Edits to an antibody Fv against a homeobox domain-containing protein

The target was a homeobox domain-containing protein from Bilateria, possibly a single domain of it.

Target sequence: MQSTRVRTVLNEKQLMTLKACYAANARPDAMMKEHLVEMTGLSPRVIRVWFQNKRCKDKKRQIAMKHLQQKAETV

Starting design, with VH and VL each numbered sequentially: VH: EVQLQESGPSLVKPSQTLSLTCSVTGDSITNHLLNWIRKFPGNKLEYMGYILKSGLTLYNPSLESRISITRDTSKNQYYLQLNSVTTEDTATYFCARQPVFEALEYWGQGTTLTVSS VL: QAVVTQESALTTSPGETVTLTCRSSTGAVTPVPLANWVQEKPDHLFTGLIGGMSDRAPGVPARFSGSLIGDKAALTITGAQTEDEAIYFCALLYGLTWVFGGGTKLTVL

Predicted starting complex, target first:
């Protein structure tokens, strides 16, 4: 079994800040990440992992939505 | 009590550079996030950008190529520079201060700029 | 770029409860952005009311409250007073900069 990562618990303002940035840019550059560090107080690693995980979740959702659309079109 | 006051020219010609100053009294600027906001004729507000405590800046993408926000801690002042102005830049310009993600608590009185030949 | 939509005008009476709304044009799966509410009175007198969606600025009367209603940010004035007649702007955080709505003119008669 591979190691299990410990999840960082985000407060509401931190989470909404990351979501607001993600809505405009899912792949922030180094400068934007520095802004996020100062605004949220989160470490660069926590921010990087959060964006990676959010992109993965959205990709899974996008694939599921395409499958539903394809089913509707064949009915 | 913290007060912010904008100052600068009231008239600028097209293609010139606008330079505005936000003077802060009642507190040091070294621990604050400062925003520049403008109000157009017709009562529309546009957020222009901010400067963080660290000196990092972020700008409204629509202005990114023309705007610069800076500060001088020895004078307790922030500055807005907007290059290559047009008549569409005619507005009342405000500086406003907030703690991160809190209300825009302290606003200046505004300074009106007209861009005209 | 995101568009933030507010009611253009609302009319209320002293003592009434009125709710102003603020909606982003971003898609249905987009998270609710952080909201800031600002009051403008005559002569360009701007006052910050609410930040962080629901946090009242110091000195703001308790009759002002910020909340999330469905997919909209909302400013509620519980027991409106004649001095609350003003233009109310919301700003939503998008890409770490703010996008202002068009403002709601509140008339208190």
């Amino acid at each position: 079994m591979q190691s299990t990562r410990v999840r960082t618990v985000l407060n509401e303002k931190q989470l909404m800040t990351l979501k607001a940035c993600y809505a405009a840019n899912a792949r922030p550059d180094a400068m934007m990440k520095e802004h996020l560090v100062e605004m949220t107080g989160l470490s660069p690693r926590v921010i990087r992992v959060w964006f990676q995980n959010k992109r993965c979740k959205d990709k899974k959702r996008q694939i599921a939505m395409k499958h539903l659309q394809q089913k509707a079109e064949t009915v | 009590e913290v007060q912010l006051q904008e100052s600068g020219p009231s008239l600028v010609k097209p293609s010139q550079t606008l330079s505005l100053t936000c003077s802060v009294t009642g507190d040091s600027i070294t621990n604050h996030l400062l925003n520049w906001i403008r109000k157009f004729p017709g009562n529309k507000l546009e957020y222009m950008g901010y400067i963080l405590k660290s000196g990092l800046t972020l700008y409204n993408p629509s202005l990114e190529s023309r705007i610069s926000i800076t500060r001088d801690t020895s004078k307790n002042q922030y500055y807005l520079q907007l290059n290559s102005v047009t008549t569409e830049d005619t507005a009342t310009y405000f500086c406003a201060r907030q703690p991160v993600f809190e209300a825009l608590e302290y606003w200046g009185q505004g300074t009106t700029l007209t861009v005209s030949s | 770029q995101a568009v933030v939509t507010q009611e253009s005008a609302l009319t209320t009476s002293p003592g009434e409860t009125v709710t102003l709304t603020c909606r982003s044009s971003t898609g249905a799966v987009t998270p609710v952005p952080l909201a800031n509410w600002v009051q403008e009175k005559p002569d360009h007198l701007f006052t910050g009311l609410i930040g962080g969606m629901s946090d009242r600025a110091p000195g703001v009367p308790a009759r002002f409250s910020g909340s999330l209603i469905g997919d909209k940010a909302a400013l509620t004035i519980t027991g409106a007073q004649t001095e609350d007649e003003a233009i109310y702007f919301c700003a939503l955080l998008y890409g770490l900069t703010w996008v202002f709505g068009g403002g709601t003119k509140l008339t208190v008669l």

All structures and changes in binding described here were predicted by computation, and none was confirmed by measurement.

The first candidate, VL P31D, was set against the starting design, and its predicted binding was indistinguishable. The proline, in CDR-L1, had no consistent contact with the target. The aspartate brought a negative charge near target K19 but only grazed it, while VL V32 gained contact with target A20. The edit was not kept.

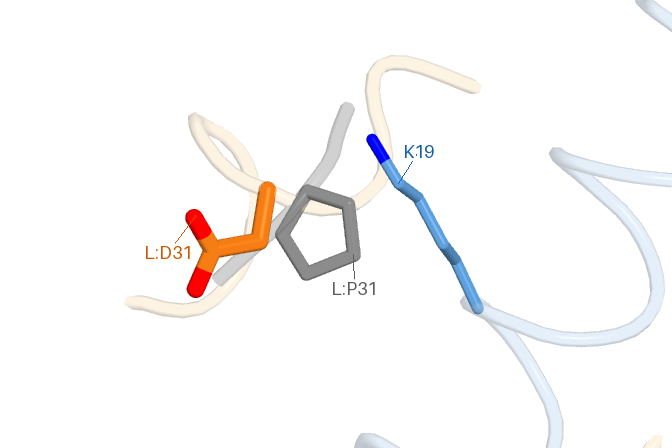
VL P31D beside target K19, with the old side chain in gray, the new one in orange and target residues in blue. Throughout, dashed lines are the polar contacts of just the one model drawn; the description keeps to bonds found in a majority of the models.

With VL Y94H, the binder was predicted to rank alongside the starting design. The CDR-L3 tyrosine had rested against target A24, which the smaller histidine hardly reached. Elsewhere, VH F101 gained target K13 and T40, VL L93 gained target T17, and VH L58 lost target M32. These shifts may have balanced out, and the tyrosine stayed.

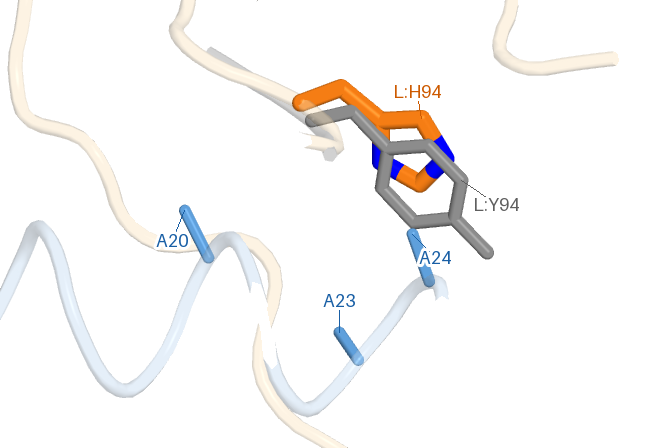
VL Y94H with target A20, A23 and A24.

For VH L56H with VH L58N, predicted affinity diminished. These CDR-H2 leucines had both lain against target H35, with L56 also reaching target E34 and L58 target M32. The candidate could not be placed reliably, so its new contacts were unknown. Polar replacements probably covered this helical surface less well, though the effects of the two edits could not be separated.

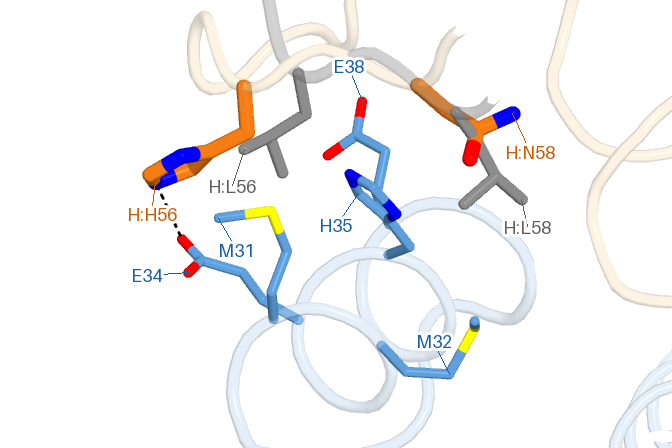
VH L56H and VH L58N with target M31, M32, E34, H35 and E38.

VH L56G was compared with the starting design, still the best design so far, and its modelled binding was inferior. Glycine removed the side chain that had covered target E34 and H35, and no dependable pose emerged. This single edit suggested that the leucine mattered in its own right, although glycine may also have loosened the loop.

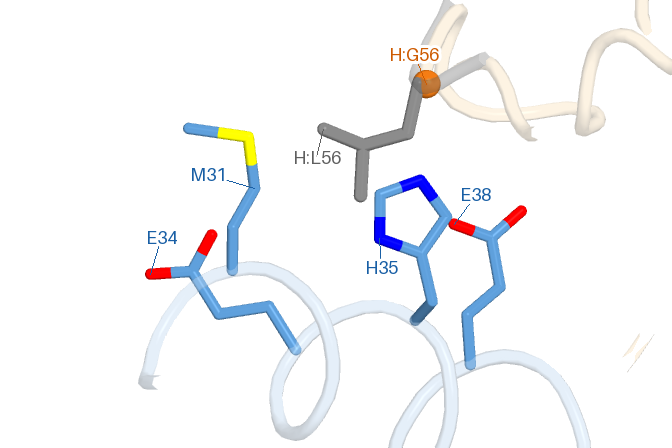
VH L56G with target M31, E34, H35 and E38.

Carrying VH V100P, the binder was expected to rank level with the best design so far. Valine and proline both met target M39 from CDR-H3. Each is compact and nonpolar, which seemed sufficient beside the methionine, and the valine was retained.

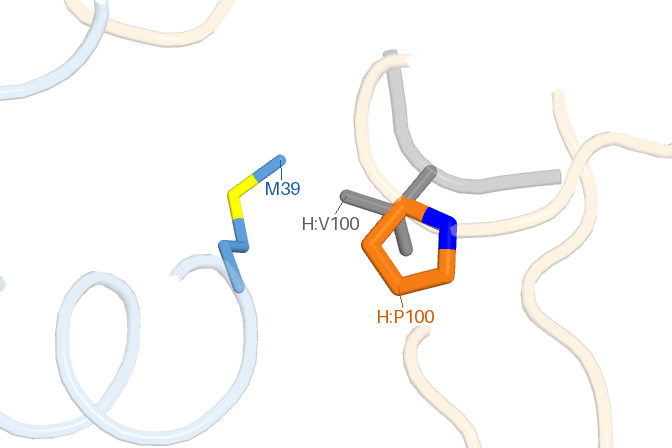
VH V100P with target M39.

Predicted affinity was unchanged by VL V32I. The CDR-L1 valine had sat against target M16, whereas isoleucine, despite its extra carbon, only brushed it. Close packing here did not appear essential, and the edit was dropped.

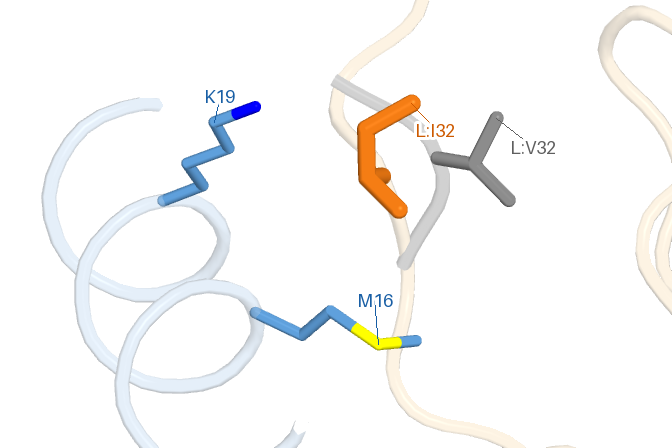
VL V32I with target M16 and K19.

The candidate combining VH L58T and VL L96Q was set against the best design so far, and its computed binding was far inferior. VL L96 had reached from CDR-L3 into a hydrophobic patch formed by target C21, M32, L36 and M39, and VH L58 had adjoined it at target M32 and H35. The new pose was too uncertain to interpret. Burying a glutamine amide there would probably be costly, but the shorter threonine could have contributed too.

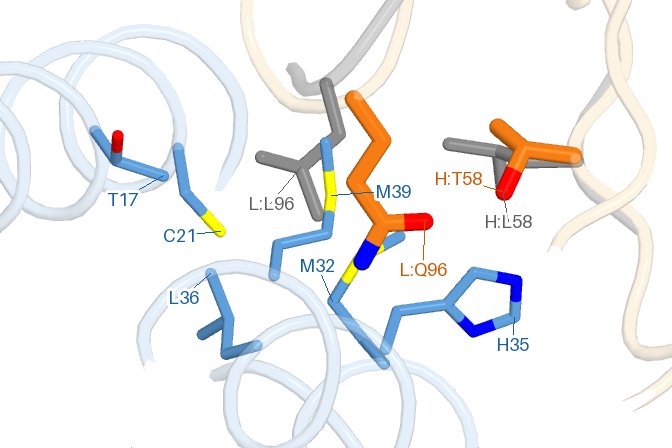
VL L96Q and VH L58T laid onto the earlier design's pose, with target T17, C21, M32, H35, L36 and M39.

With VH L56H and VL L96W, the binder was predicted to rank far below the best design so far. The edits replaced the leucine over target E34 and H35 and the leucine in the hydrophobic patch, and the model did not settle on a binding mode. Tryptophan is hydrophobic but may have been too bulky for the patch. The histidine had also appeared in an earlier weakened candidate, so neither edit could be singled out.

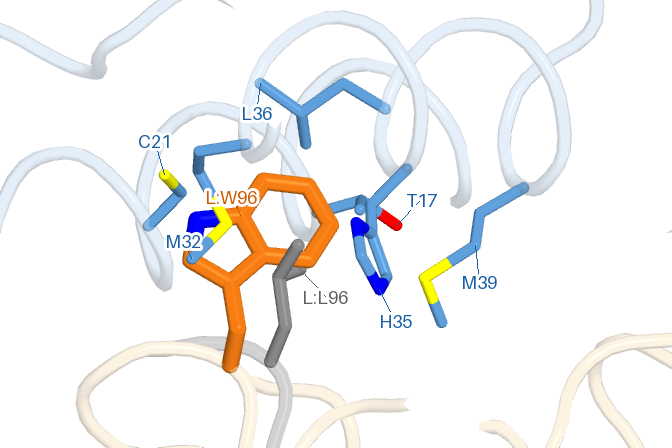
VL L96W laid onto the earlier design's pose, with target T17, C21, M32, H35, L36 and M39.

VH T57Q left predicted affinity about where it was. Threonine and glutamine made the same backbone hydrogen bond from CDR-H2 to target H35. A bond through the main chain can survive a change of side chain, which probably explained the tolerance. The threonine was kept.

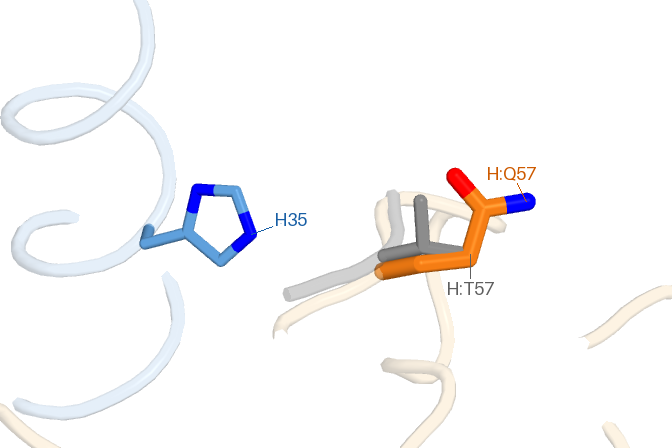
VH T57Q with target H35.

When VH L52K with VL P33S was compared with the best design so far, its modelled binding was much poorer. VH L52 had nestled against target H35 and E38, while VL P33 had only skimmed target M16. No trustworthy pose was obtained. Lysine might in principle pair with target E38, but any such benefit was apparently outweighed, perhaps by lost leucine packing or by a more flexible CDR-L1 without its proline.

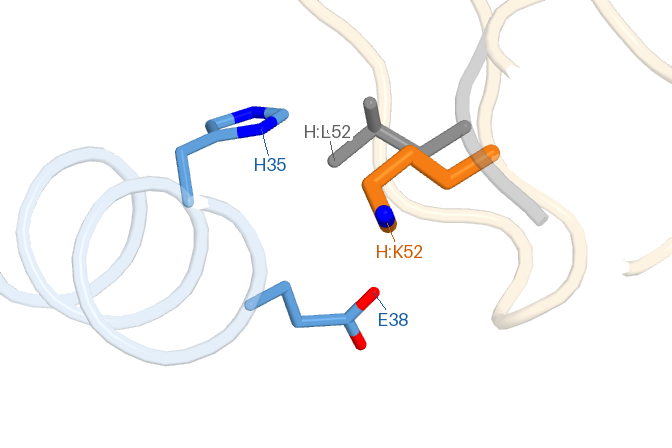
VH L52K with target H35 and E38.

With VH T57Y and VL L96W, the binder was expected to fall far below the best design so far. The residues replaced had supplied the backbone bond to target H35 and filled the hydrophobic patch, and the new contacts could not be established. This second large loss with tryptophan strengthened the suspicion that it did not fit, although it was never tried alone and tyrosine is also much larger than threonine.

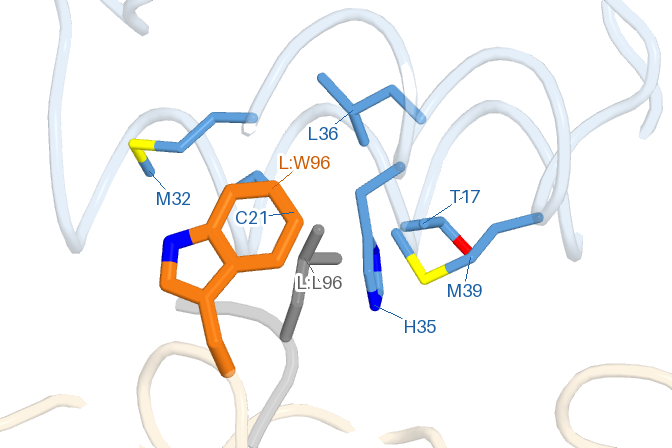
VL L96W with target T17, C21, M32, H35, L36 and M39.

Predicted affinity declined with VH Y50L. The CDR-H2 tyrosine had spanned target H35 and M39, and the leucine candidate had no well-defined position on the target. Nonpolar character alone was apparently insufficient, with the reach and flat ring of tyrosine probably suiting both the imidazole and the methionine.

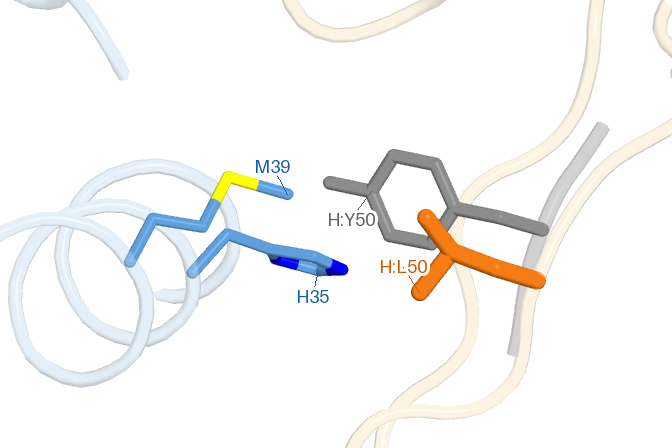
VH Y50L with target H35 and M39.

The candidate with VH L104I and VL V29S was set against the best design so far, and its predicted binding was superior. Neither position, in CDR-H3 and CDR-L1 respectively, touched the target consistently before or after, so their contacts did not explain the gain. An indirect effect on loop shape was possible, but neither edit was isolated. Both were carried forward in the new best design so far.

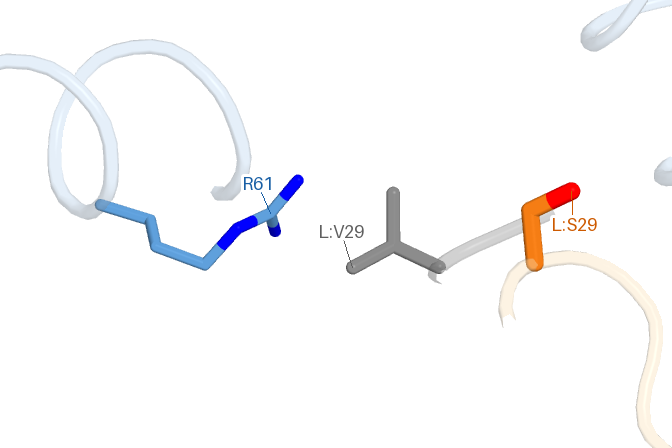
VL V29S with target R61.

With VH Y50I and VH L58T added, the binder was predicted to rank far below that new design. There, VH Y50 had hydrogen-bonded to target H35 as well as lying against H35 and M39, whereas isoleucine made no lasting contact. Threonine exchanged the leucine's contact with target M32 for a hydrogen bond to H35. VL L96 also gained target H35, and VH L52 lost target M39. The new bond apparently could not make up for the losses, which fitted the earlier result of removing the tyrosine. Both edits were discarded.

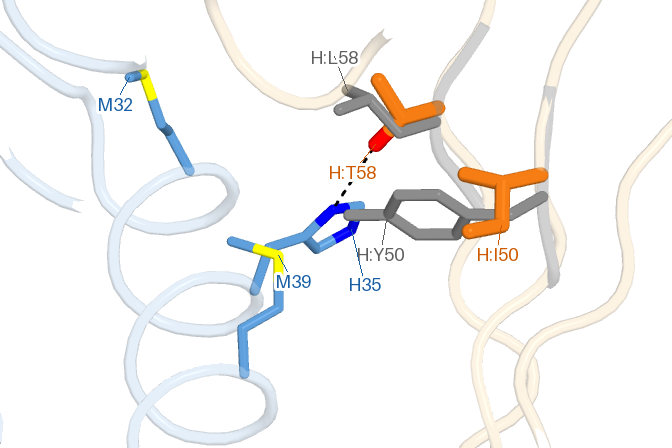
VH Y50I and VH L58T with target M32, H35 and M39.

VL P31D, now made alongside VH L104I and VL V29S, improved predicted affinity over the best design so far. The proline had been in slight contact with target K19, and the aspartate lay firmly against it, placing a carboxylate near a positive side chain. The same edit had been neutral in the starting design, so the intervening edits may have positioned CDR-L1 to make better use of it. It was carried forward.

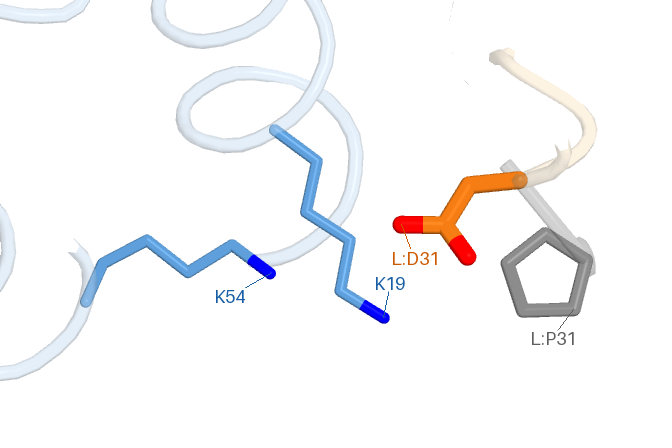
VL P31D with target K19 and K54.

VH F101L was compared with that updated design, and its computed binding was stronger. Leucine kept the phenylalanine's contacts from CDR-H3 to target T17 and M39, and VL L96 gained contact with target H35. An aromatic ring seemed unnecessary here, and the smaller side chain may have let the neighbouring loops seat more closely. This candidate became the best design so far.

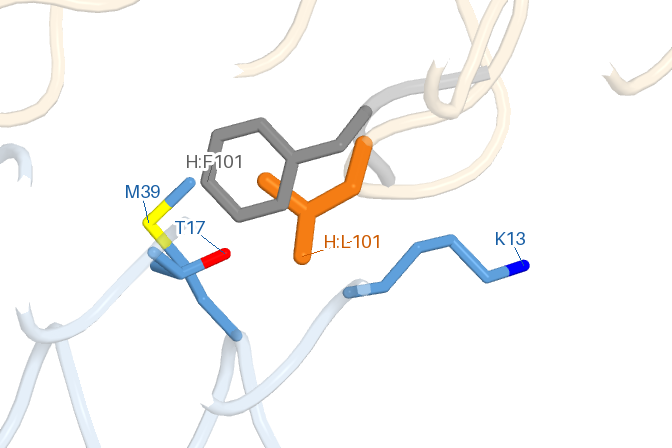
VH F101L with target K13, T17 and M39.

With VL V32P, the binder was expected to rank alongside the best design so far. Valine by then had only marginal contact with target M16, as did the proline, while VL M53 picked up target E12. As with isoleucine earlier, the position seemed to contribute little, and the valine remained.

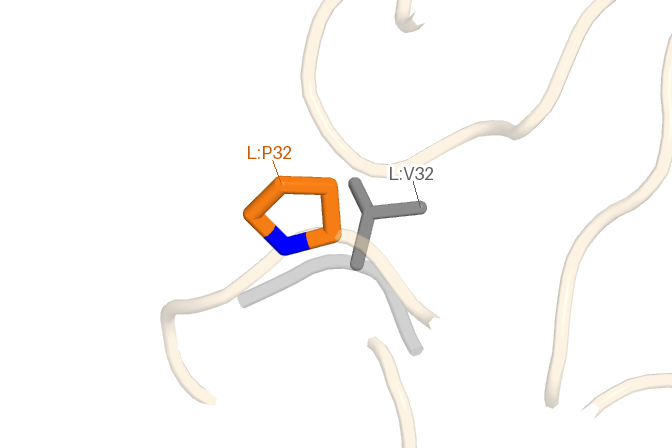
VL V32P, with no target residue close enough to be drawn.

Predicted affinity held steady with VH L33I. The CDR-H1 leucine had just reached target M39, and isoleucine made no persistent contact. So slight an interaction appeared dispensable, and the edit was not adopted.

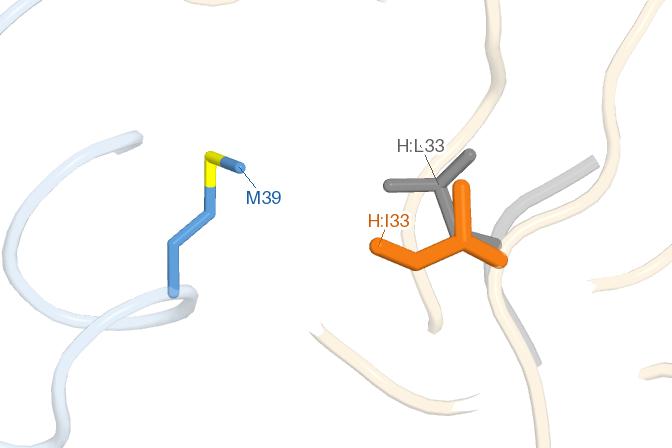
VH L33I with target M39.

The best design overall carried VH F101L, VH L104I, VL V29S and VL P31D. It was predicted to bind far better than the starting design, with moderate confidence in the modelled interface, where VL D31 formed a salt bridge with target K19.

Final design: VH: EVQLQESGPSLVKPSQTLSLTCSVTGDSITNHLLNWIRKFPGNKLEYMGYILKSGLTLYNPSLESRISITRDTSKNQYYLQLNSVTTEDTATYFCARQPVLEAIEYWGQGTTLTVSS VL: QAVVTQESALTTSPGETVTLTCRSSTGASTDVPLANWVQEKPDHLFTGLIGGMSDRAPGVPARFSGSLIGDKAALTITGAQTEDEAIYFCALLYGLTWVFGGGTKLTVL

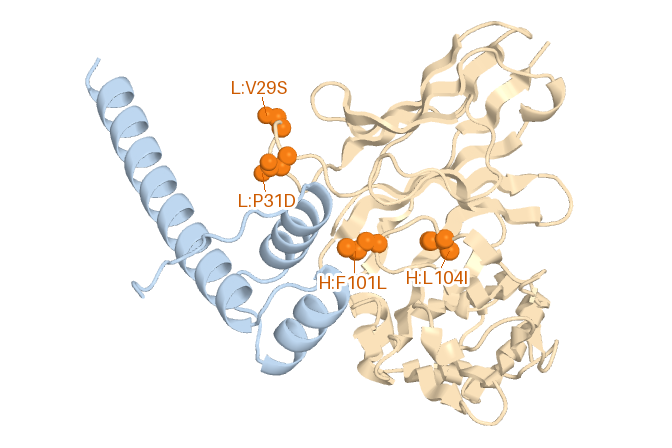
The whole final complex, with the target in pale blue, the binder in pale orange and side chains that differ from the start as orange spheres.

Overall, the predictions favored close nonpolar coverage of the target's helical surface around M32, H35, L36 and M39. The clearest single-edit evidence supported tyrosine at VH 50, against target H35 and M39, and leucine at VH 56, over target E34 and H35. Leucines at VH 52, VH 58 and VL 96 also appeared worth preserving, though they were only changed in pairs of edits. Beside target T17 and M39, leucine was preferred to phenylalanine at VH 101, and either valine or proline served at VH 100.

Around this core, the predictions favored acidic side chains facing the target's lysines. VL D31 helped at target K19 once VH I104 and VL S29 were present. The salt bridges from VH E102 and VL D55 to target K13, and the hydrogen bonds from VH S54 and the VH K53 backbone to target E38, appeared in both the starting and final models but were never tested. VH 33, VH 57, VL 32 and VL 94 each tolerated an edit without predicted gain.

The predictions argued against replacing VH Y50 with an aliphatic residue or stripping the side chain from VH L56. With less certainty about the individual edits, they also disfavored polar or charged replacements for the CDR-H2 leucines, and a polar or much bulkier side chain at VL 96.